Designing a minibinder against a bacterial XRE family transcriptional regulator

Target sequence: MNAQVQIIERDGQPEYAVVPIETYRRLLALAEDMEDIRAYDRAMAEISRGEDEILPAEVAERFLNGATQPLRIWREYRGLTQQKLADATGVGKSYISQIEAGKKQPTVGVLQALSRALAVDMEDLV

Starting binder: MNRTKEKIERRMRGLRYILRQAGITDKEEQLEVAKELAEKEPGDGSSLPELLIKRIEKEIEEQ

All structures and outcomes here are model predictions, and none comes from a binding experiment.

Round 1. The binder's Thr4 rests against the target's Phe63 and Trp74 and hydrogen bonds to Trp74 and Asp124. Its Lys5 meets the target's Phe63 and Leu64, while Lys27 has no lasting contact. What follows from mutating Thr4 to Val, Lys5 to Gln and Lys27 to Leu?

Result: The combination is predicted to impair binding. Gln5 keeps the lysine's contacts, but Val4 loses the threonine's hydrogen bonds. The binder moves, and its Asn2 lets go of the target backbone. The missing hydroxyl at position 4 is a plausible cause, though it is not tested alone.

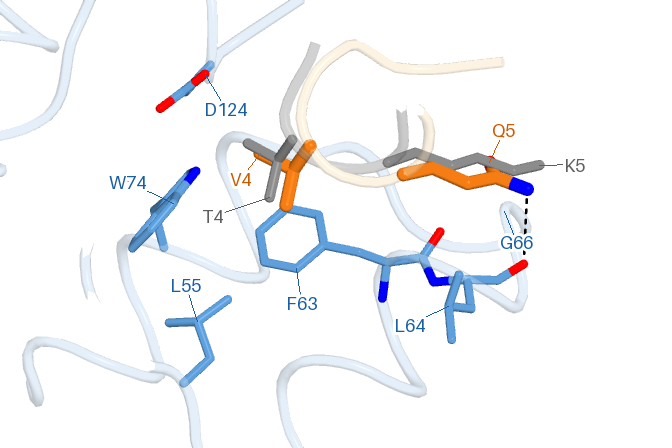
Thr4 to Val and Lys5 to Gln near the target's Phe63, Leu64, Trp74 and Asp124, with old side chains gray, new ones orange and target residues blue. Each close-up shows one of several predicted models, with close polar atoms joined by dashes; the description keeps to bonds found in a majority of the models.

Round 2. Back on the starting design, Tyr17 in the first helix lies against the target's Asp36, Ile37 and Tyr40, and Glu50 in the third touches the target's Ala57. How do Tyr17 to Phe and Glu50 to Arg fare?

Result: They are predicted to be neutral. Phe17 trades the target's Tyr40 for Asp33, and Arg50 still touches Ala57. Neither the hydroxyl nor the negative charge seems essential.

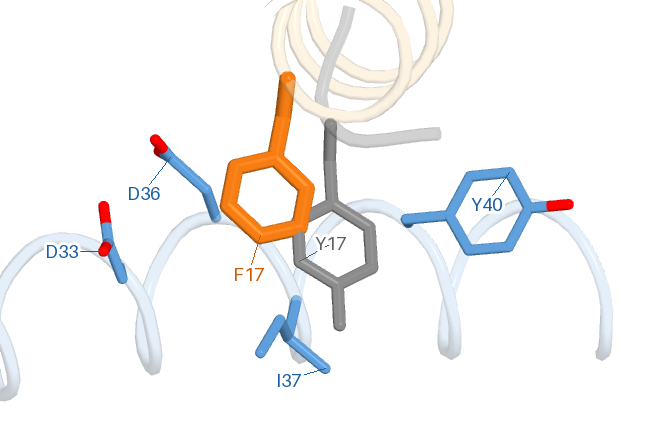
Tyr17 to Phe beside the target's Asp33, Asp36, Ile37 and Tyr40.

Round 3. The binder's Ser47 hydrogen bonds to the backbone of the target's Leu55 and touches Pro56 and Ala57. Lys5 lies along the target's Phe63 and Leu64, and Pro42 sits in a loop without stable contact. What about Lys5 to Glu, Pro42 to Phe and Ser47 to Val?

Result: This set is predicted to be harmful. Val47 only grazes the target, and the binder shifts, losing the bond from Thr4 to the target's Trp74. Valine has no hydroxyl to offer the target backbone, which may explain the setback.

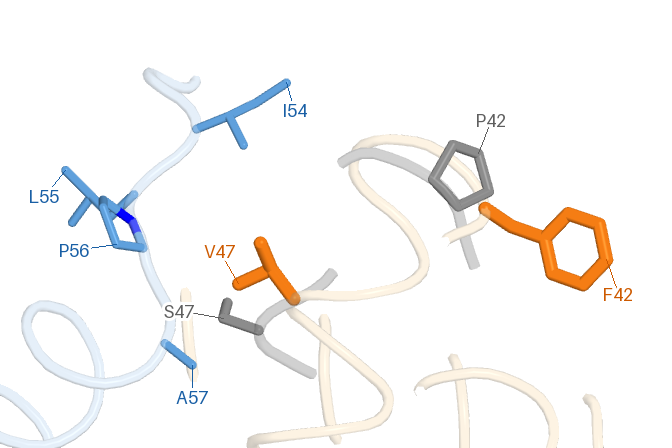
Ser47 to Val and Pro42 to Phe, with the target's Ile54, Leu55, Pro56 and Ala57.

Round 4. The binder's Arg3 forms salt bridges with the target's Asp121, Glu123 and Asp124, and Arg20 with Asp33 and Asp36. Glu50 touches the target's Ala57. What happens with Arg3 to His, Arg20 to His and Glu50 to Val?

Result: The predicted effect is neutral. The binder repositions and those salt bridges vanish, but His3 keeps a backbone hydrogen bond to the target's Glu123. Charge pairs here may add little, perhaps because water competes for them.

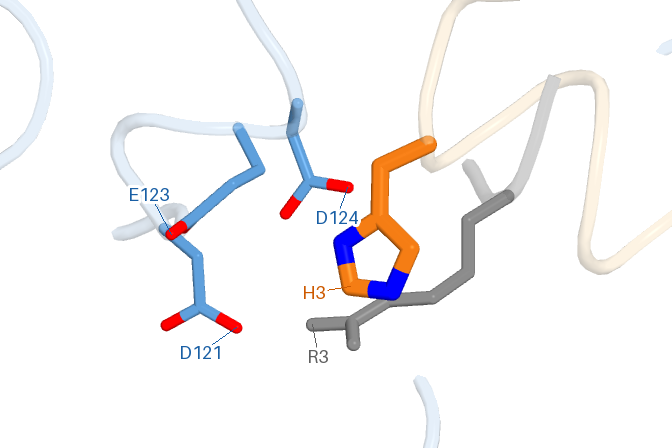
Arg3 to His near the target's Asp121, Glu123 and Asp124.

Round 5. The binder's Ile8 nestles among the target's Ala60, Phe63 and Leu64. Thr4 bonds to the target's Trp74 and Asp124, and Arg20 pairs with Asp33 and Asp36. What do Thr4 to Val, Ile8 to Phe and Arg20 to Glu do?

Result: They are predicted to be severely deleterious. The model cannot place the binder reliably, so no new contacts can be read. A lost hydroxyl, an oversized ring and an acid facing other acids could each contribute.

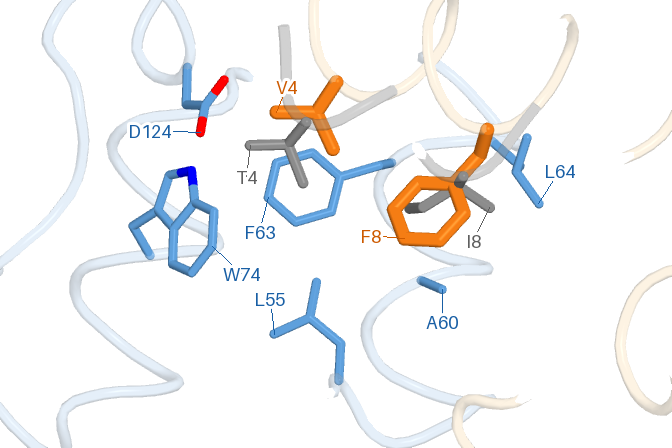
Thr4 to Val and Ile8 to Phe, with the target's Ala60, Phe63, Leu64, Trp74 and Asp124.

Round 6. The binder's Glu50 touches the target's Ala57. What does Glu50 to Ser do alone?

Result: The mutation is predicted to be harmless, although Ser50 hardly reaches the alanine. With arginine and valine also tolerated, this contact appears unimportant.

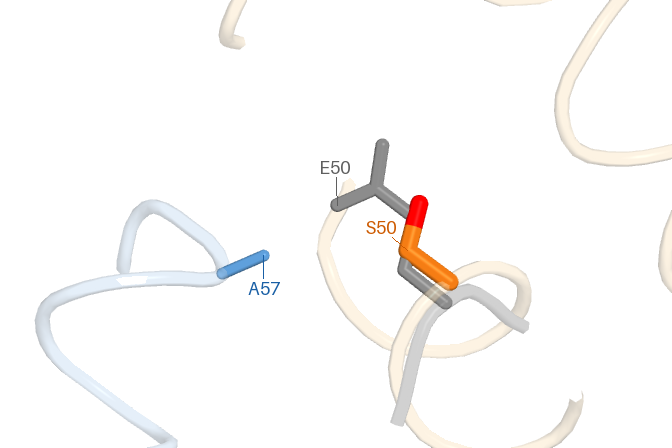
Glu50 to Ser next to the target's Ala57.

Round 7. In the binder's third helix, Asp44 brushes the target's Ile54, and Leu48 makes no consistent contact. How do Asp44 to Asn and Leu48 to Ile compare with the starting design?

Result: The pair is predicted to improve binding and becomes the best design so far. The binder settles differently, but neither residue gains a contact. Removing a negative charge near an acidic target might help, though the contacts do not explain the gain.

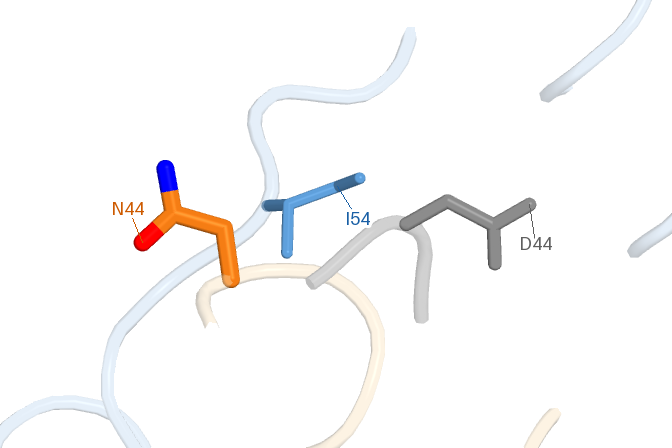
Asp44 to Asn near the target's Ile54, with the old binder overlaid on the new pose.

Round 8. The binder's Arg11 now touches the target's Ala43 and forms a salt bridge with Asp52. What is the effect of Arg11 to Leu?

Result: No real change in binding is predicted. Leu11 gives up the salt bridge and lies against the target's Tyr40 and Ala43, so nonpolar contact may offset the loss.

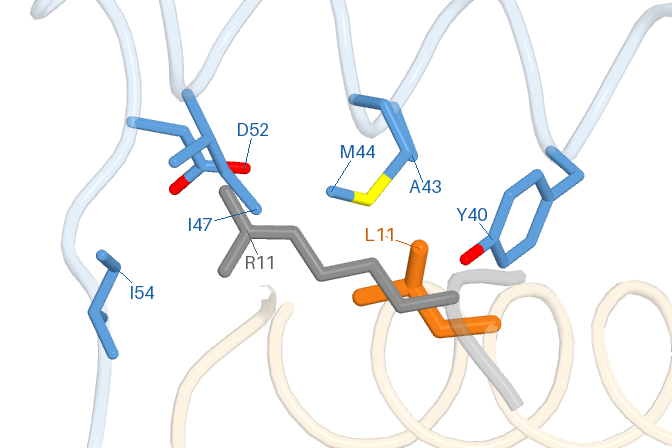
Arg11 to Leu among the target's Tyr40, Ala43, Met44 and Asp52.

Round 9. The binder's Tyr17 now touches only the target's Ile37, while the binder's Val33 and Glu61 stay off the interface. What if Tyr17, Val33 and Glu61 each change to Ala?

Result: The trio is predicted to be strongly beneficial and is carried forward. Ala17 fits against the target's Asp33 and Ile37, the binder's Gln21 reaches Ile37, and its Ser47 gains contact with Pro56. A smaller residue may let the first helix sit closer, and alanine generally favors helices, but the credit cannot be divided.

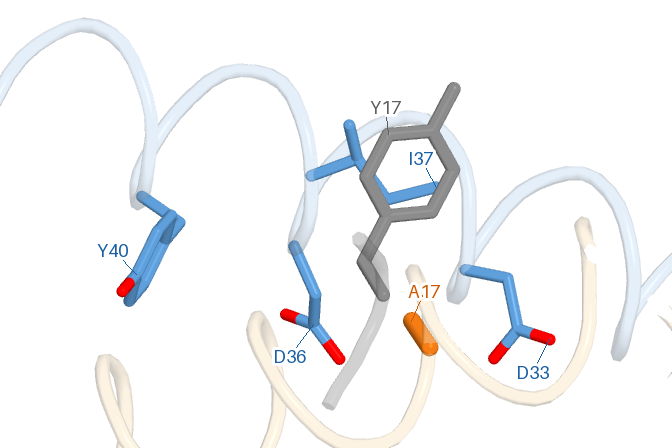
Tyr17 to Ala beside the target's Asp33, Asp36, Ile37 and Tyr40.

Round 10. The binder's Ser46 skims the target's Met44 and Ile54. What comes of Ser46 to Ala?

Result: This mutation is predicted to be helpful and joins the best design so far. Ala46 makes no lasting contact, yet the binder's Arg11 and Asn44 now hydrogen bond to the target backbone at Glu53 and Ile54, respectively. Contacts with the target's Leu64 and Ala57 thin out. Alanine may act indirectly, by steadying the third helix.

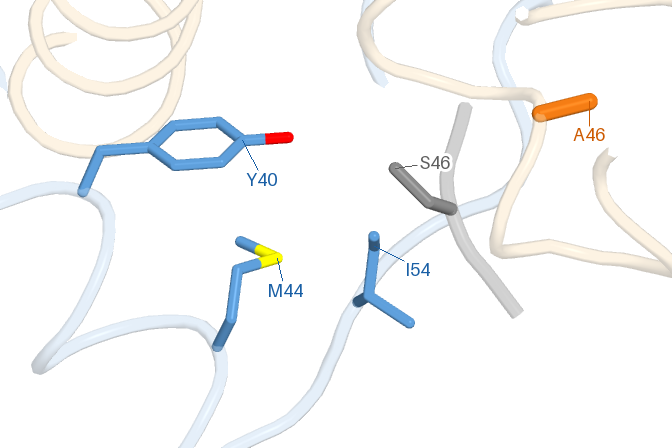
Ser46 to Ala near the target's Tyr40, Met44 and Ile54.

Round 11. The binder's Asn2 touches the target's Pro70 and bonds to the backbone of Asp124 and Val126. Its Lys54 forms a salt bridge with the target's Glu61. How do Asn2 to Gln and Lys54 to Ala fare?

Result: Together they are predicted to be neutral. Gln2 keeps the hydrogen bonds and also reaches the target's Phe63, while Ala54 loses the salt bridge. Either amide seems to serve at position 2.

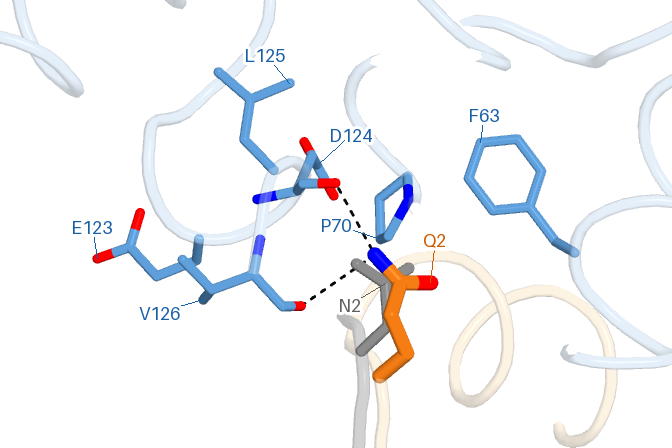
Asn2 to Gln with the target's Phe63, Pro70, Asp124 and Val126.

Round 12. The binder's Lys5 lies along the target's Phe63 and Leu64. Met12 just reaches the target's Leu64, and Ile48 grazes Tyr40 and Ile54. What about Lys5 to Glu, Met12 to Ile and Ile48 to Thr?

Result: These mutations are predicted to be harmless. Each keeps much the same contacts, suggesting that position 5 needs no particular charge. That shifts suspicion in round 3 toward Val47 or Phe42.

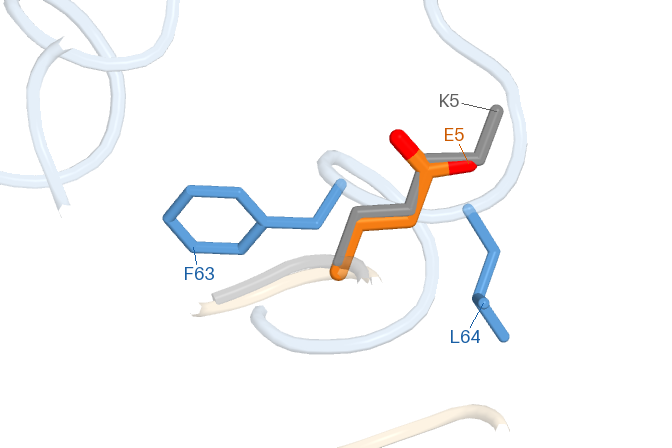
Lys5 to Glu beside the target's Phe63 and Leu64.

Round 13. The binder's Leu15 leans on the target's Tyr40, Ala17 on Asp33 and Ile37, and Lys5 on Phe63 and Leu64. What follows from Lys5 to Glu, Leu15 to Gln and Ala17 to Ser?

Result: Predicted binding is about unchanged. Ser17 adds hydrogen bonds to the target's Asp33 and Asp36, while Gln15 withdraws from Tyr40. These effects may cancel, or both may be small.

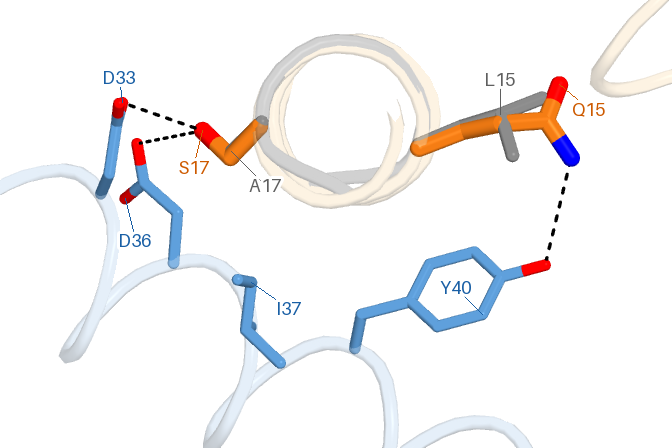
Ala17 to Ser and Leu15 to Gln, with the target's Asp33, Asp36, Ile37 and Tyr40.

Round 14. The binder's Gln21 touches the target's Ile37, and Lys54 pairs with the target's Glu61. What do Gln21 to Leu and Lys54 to Arg do?

Result: The model predicts a neutral effect. Leu21 keeps the contact and Arg54 the salt bridge. Since alanine was also tolerated, position 54 looks undemanding.

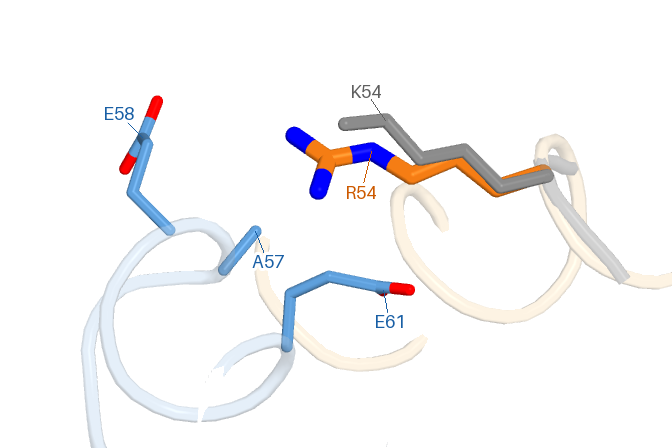
Lys54 to Arg near the target's Ala57, Glu58 and Glu61.

Round 15. The binder's Ser47 now bonds to the target backbone at Leu55 and Ala57. Gly45 brushes the target's Ile54, and Leu51 meets Ala57, Ala60, Glu61 and Leu64. How do Gly45 to Glu, Ser47 to Met and Leu51 to Ile fare?

Result: The set is predicted to be deleterious. Glu45 and Ile51 keep the earlier contacts. Met47 extends to the target's Ala60 but loses the hydrogen bonds, and the binder's Arg11 releases the Glu53 backbone. Added nonpolar contact probably cannot replace the serine hydroxyl.

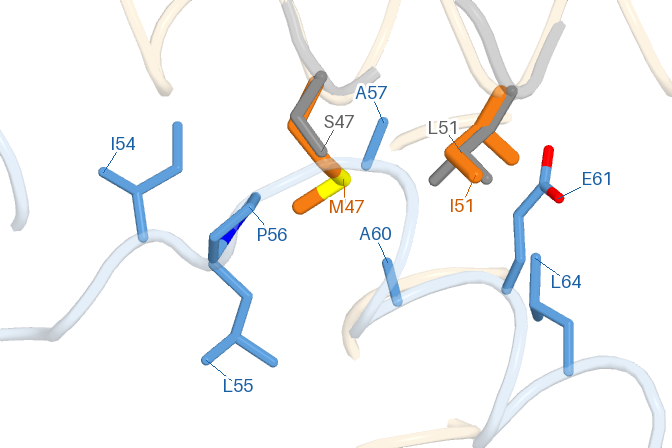
Ser47 to Met and Leu51 to Ile along the target's Leu55, Pro56, Ala57, Ala60 and Leu64.

Round 16. The binder's Arg11 touches the target's Ala43 and Met44, pairs with Asp52 and bonds to the Glu53 backbone. Ser47 holds the target backbone at Leu55 and Ala57. What happens with Arg11 to Phe and Ser47 to Phe?

Result: They are predicted to impair binding greatly. All those polar links disappear, as does the bond from the binder's Asn44 to the target's Ile54. Bulky rings likely suit this exposed backbone poorly. Leucine was tolerated at position 11 in an earlier design, so position 47 is the stronger suspect.

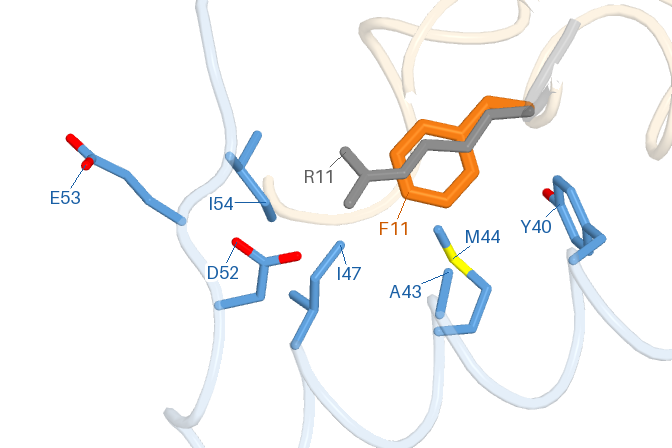
Arg11 to Phe near the target's Ala43, Met44, Asp52 and Glu53.

Round 17. The binder's Thr4 bonds to the target's Trp74 and Asp124, Ile8 sits among Ala60, Phe63 and Leu64, and Ser47 bonds to Leu55 and Ala57. What about Thr4 to Val, Ile8 to Asp and Ser47 to Val?

Result: The combination is predicted to be very harmful. Both valines lose the hydrogen bonds, and Asp8 touches only the target's Leu64. A charge against this nonpolar patch probably compounds the loss of the hydroxyls.

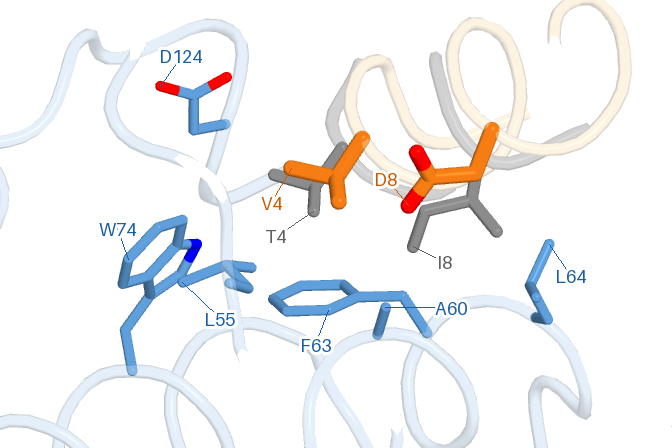
Thr4 to Val and Ile8 to Asp, with the target's Ala60, Phe63, Leu64, Trp74 and Asp124.

The best design overall comes from round 10 and is predicted to bind far better than the start, with a confidently modelled interface. It carries Tyr17 to Ala, Val33 to Ala, Asp44 to Asn, Ser46 to Ala, Leu48 to Ile and Glu61 to Ala.

Final binder: MNRTKEKIERRMRGLRAILRQAGITDKEEQLEAAKELAEKEPGNGASIPELLIKRIEKEIAEQ

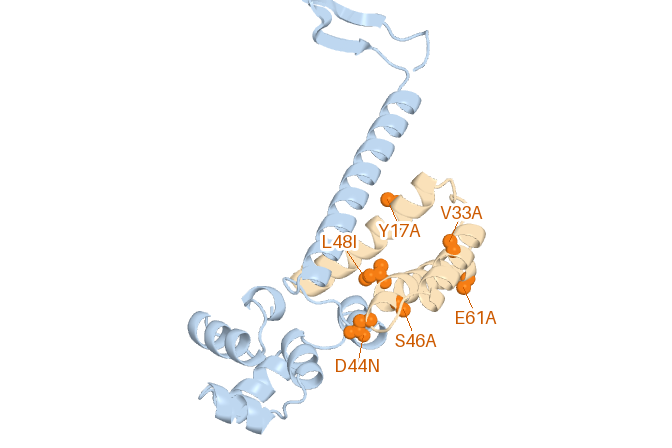
The final complex, with the target pale blue, the binder pale orange and side chains that differ from the start as orange spheres.

The predictions favor a binder with small hydroxyl side chains at Thr4, for the target's Trp74 and Asp124, and at Ser47, for the target backbone at Leu55 and Ala57. They also favor midsized aliphatic residues, Ile8 and Leu51, against the target's nonpolar patch around Ala60 and Leu64. Every design that replaced Thr4, Ile8 or Ser47 fared worse, although always with other mutations present.

An amide at binder position 2, along with Arg11 and Asn44, supplies further bonds to the target backbone. The best modelled designs have a small residue at position 17 and alanine at 46. Binder positions 5, 50 and 54 are permissive, and the salt bridges from 3 and 20 appear dispensable. The predictions argue against nonpolar replacements at 4 and 47, against a ring or a charge at 8 and, more tentatively, against a ring at 11 or an acid at 20.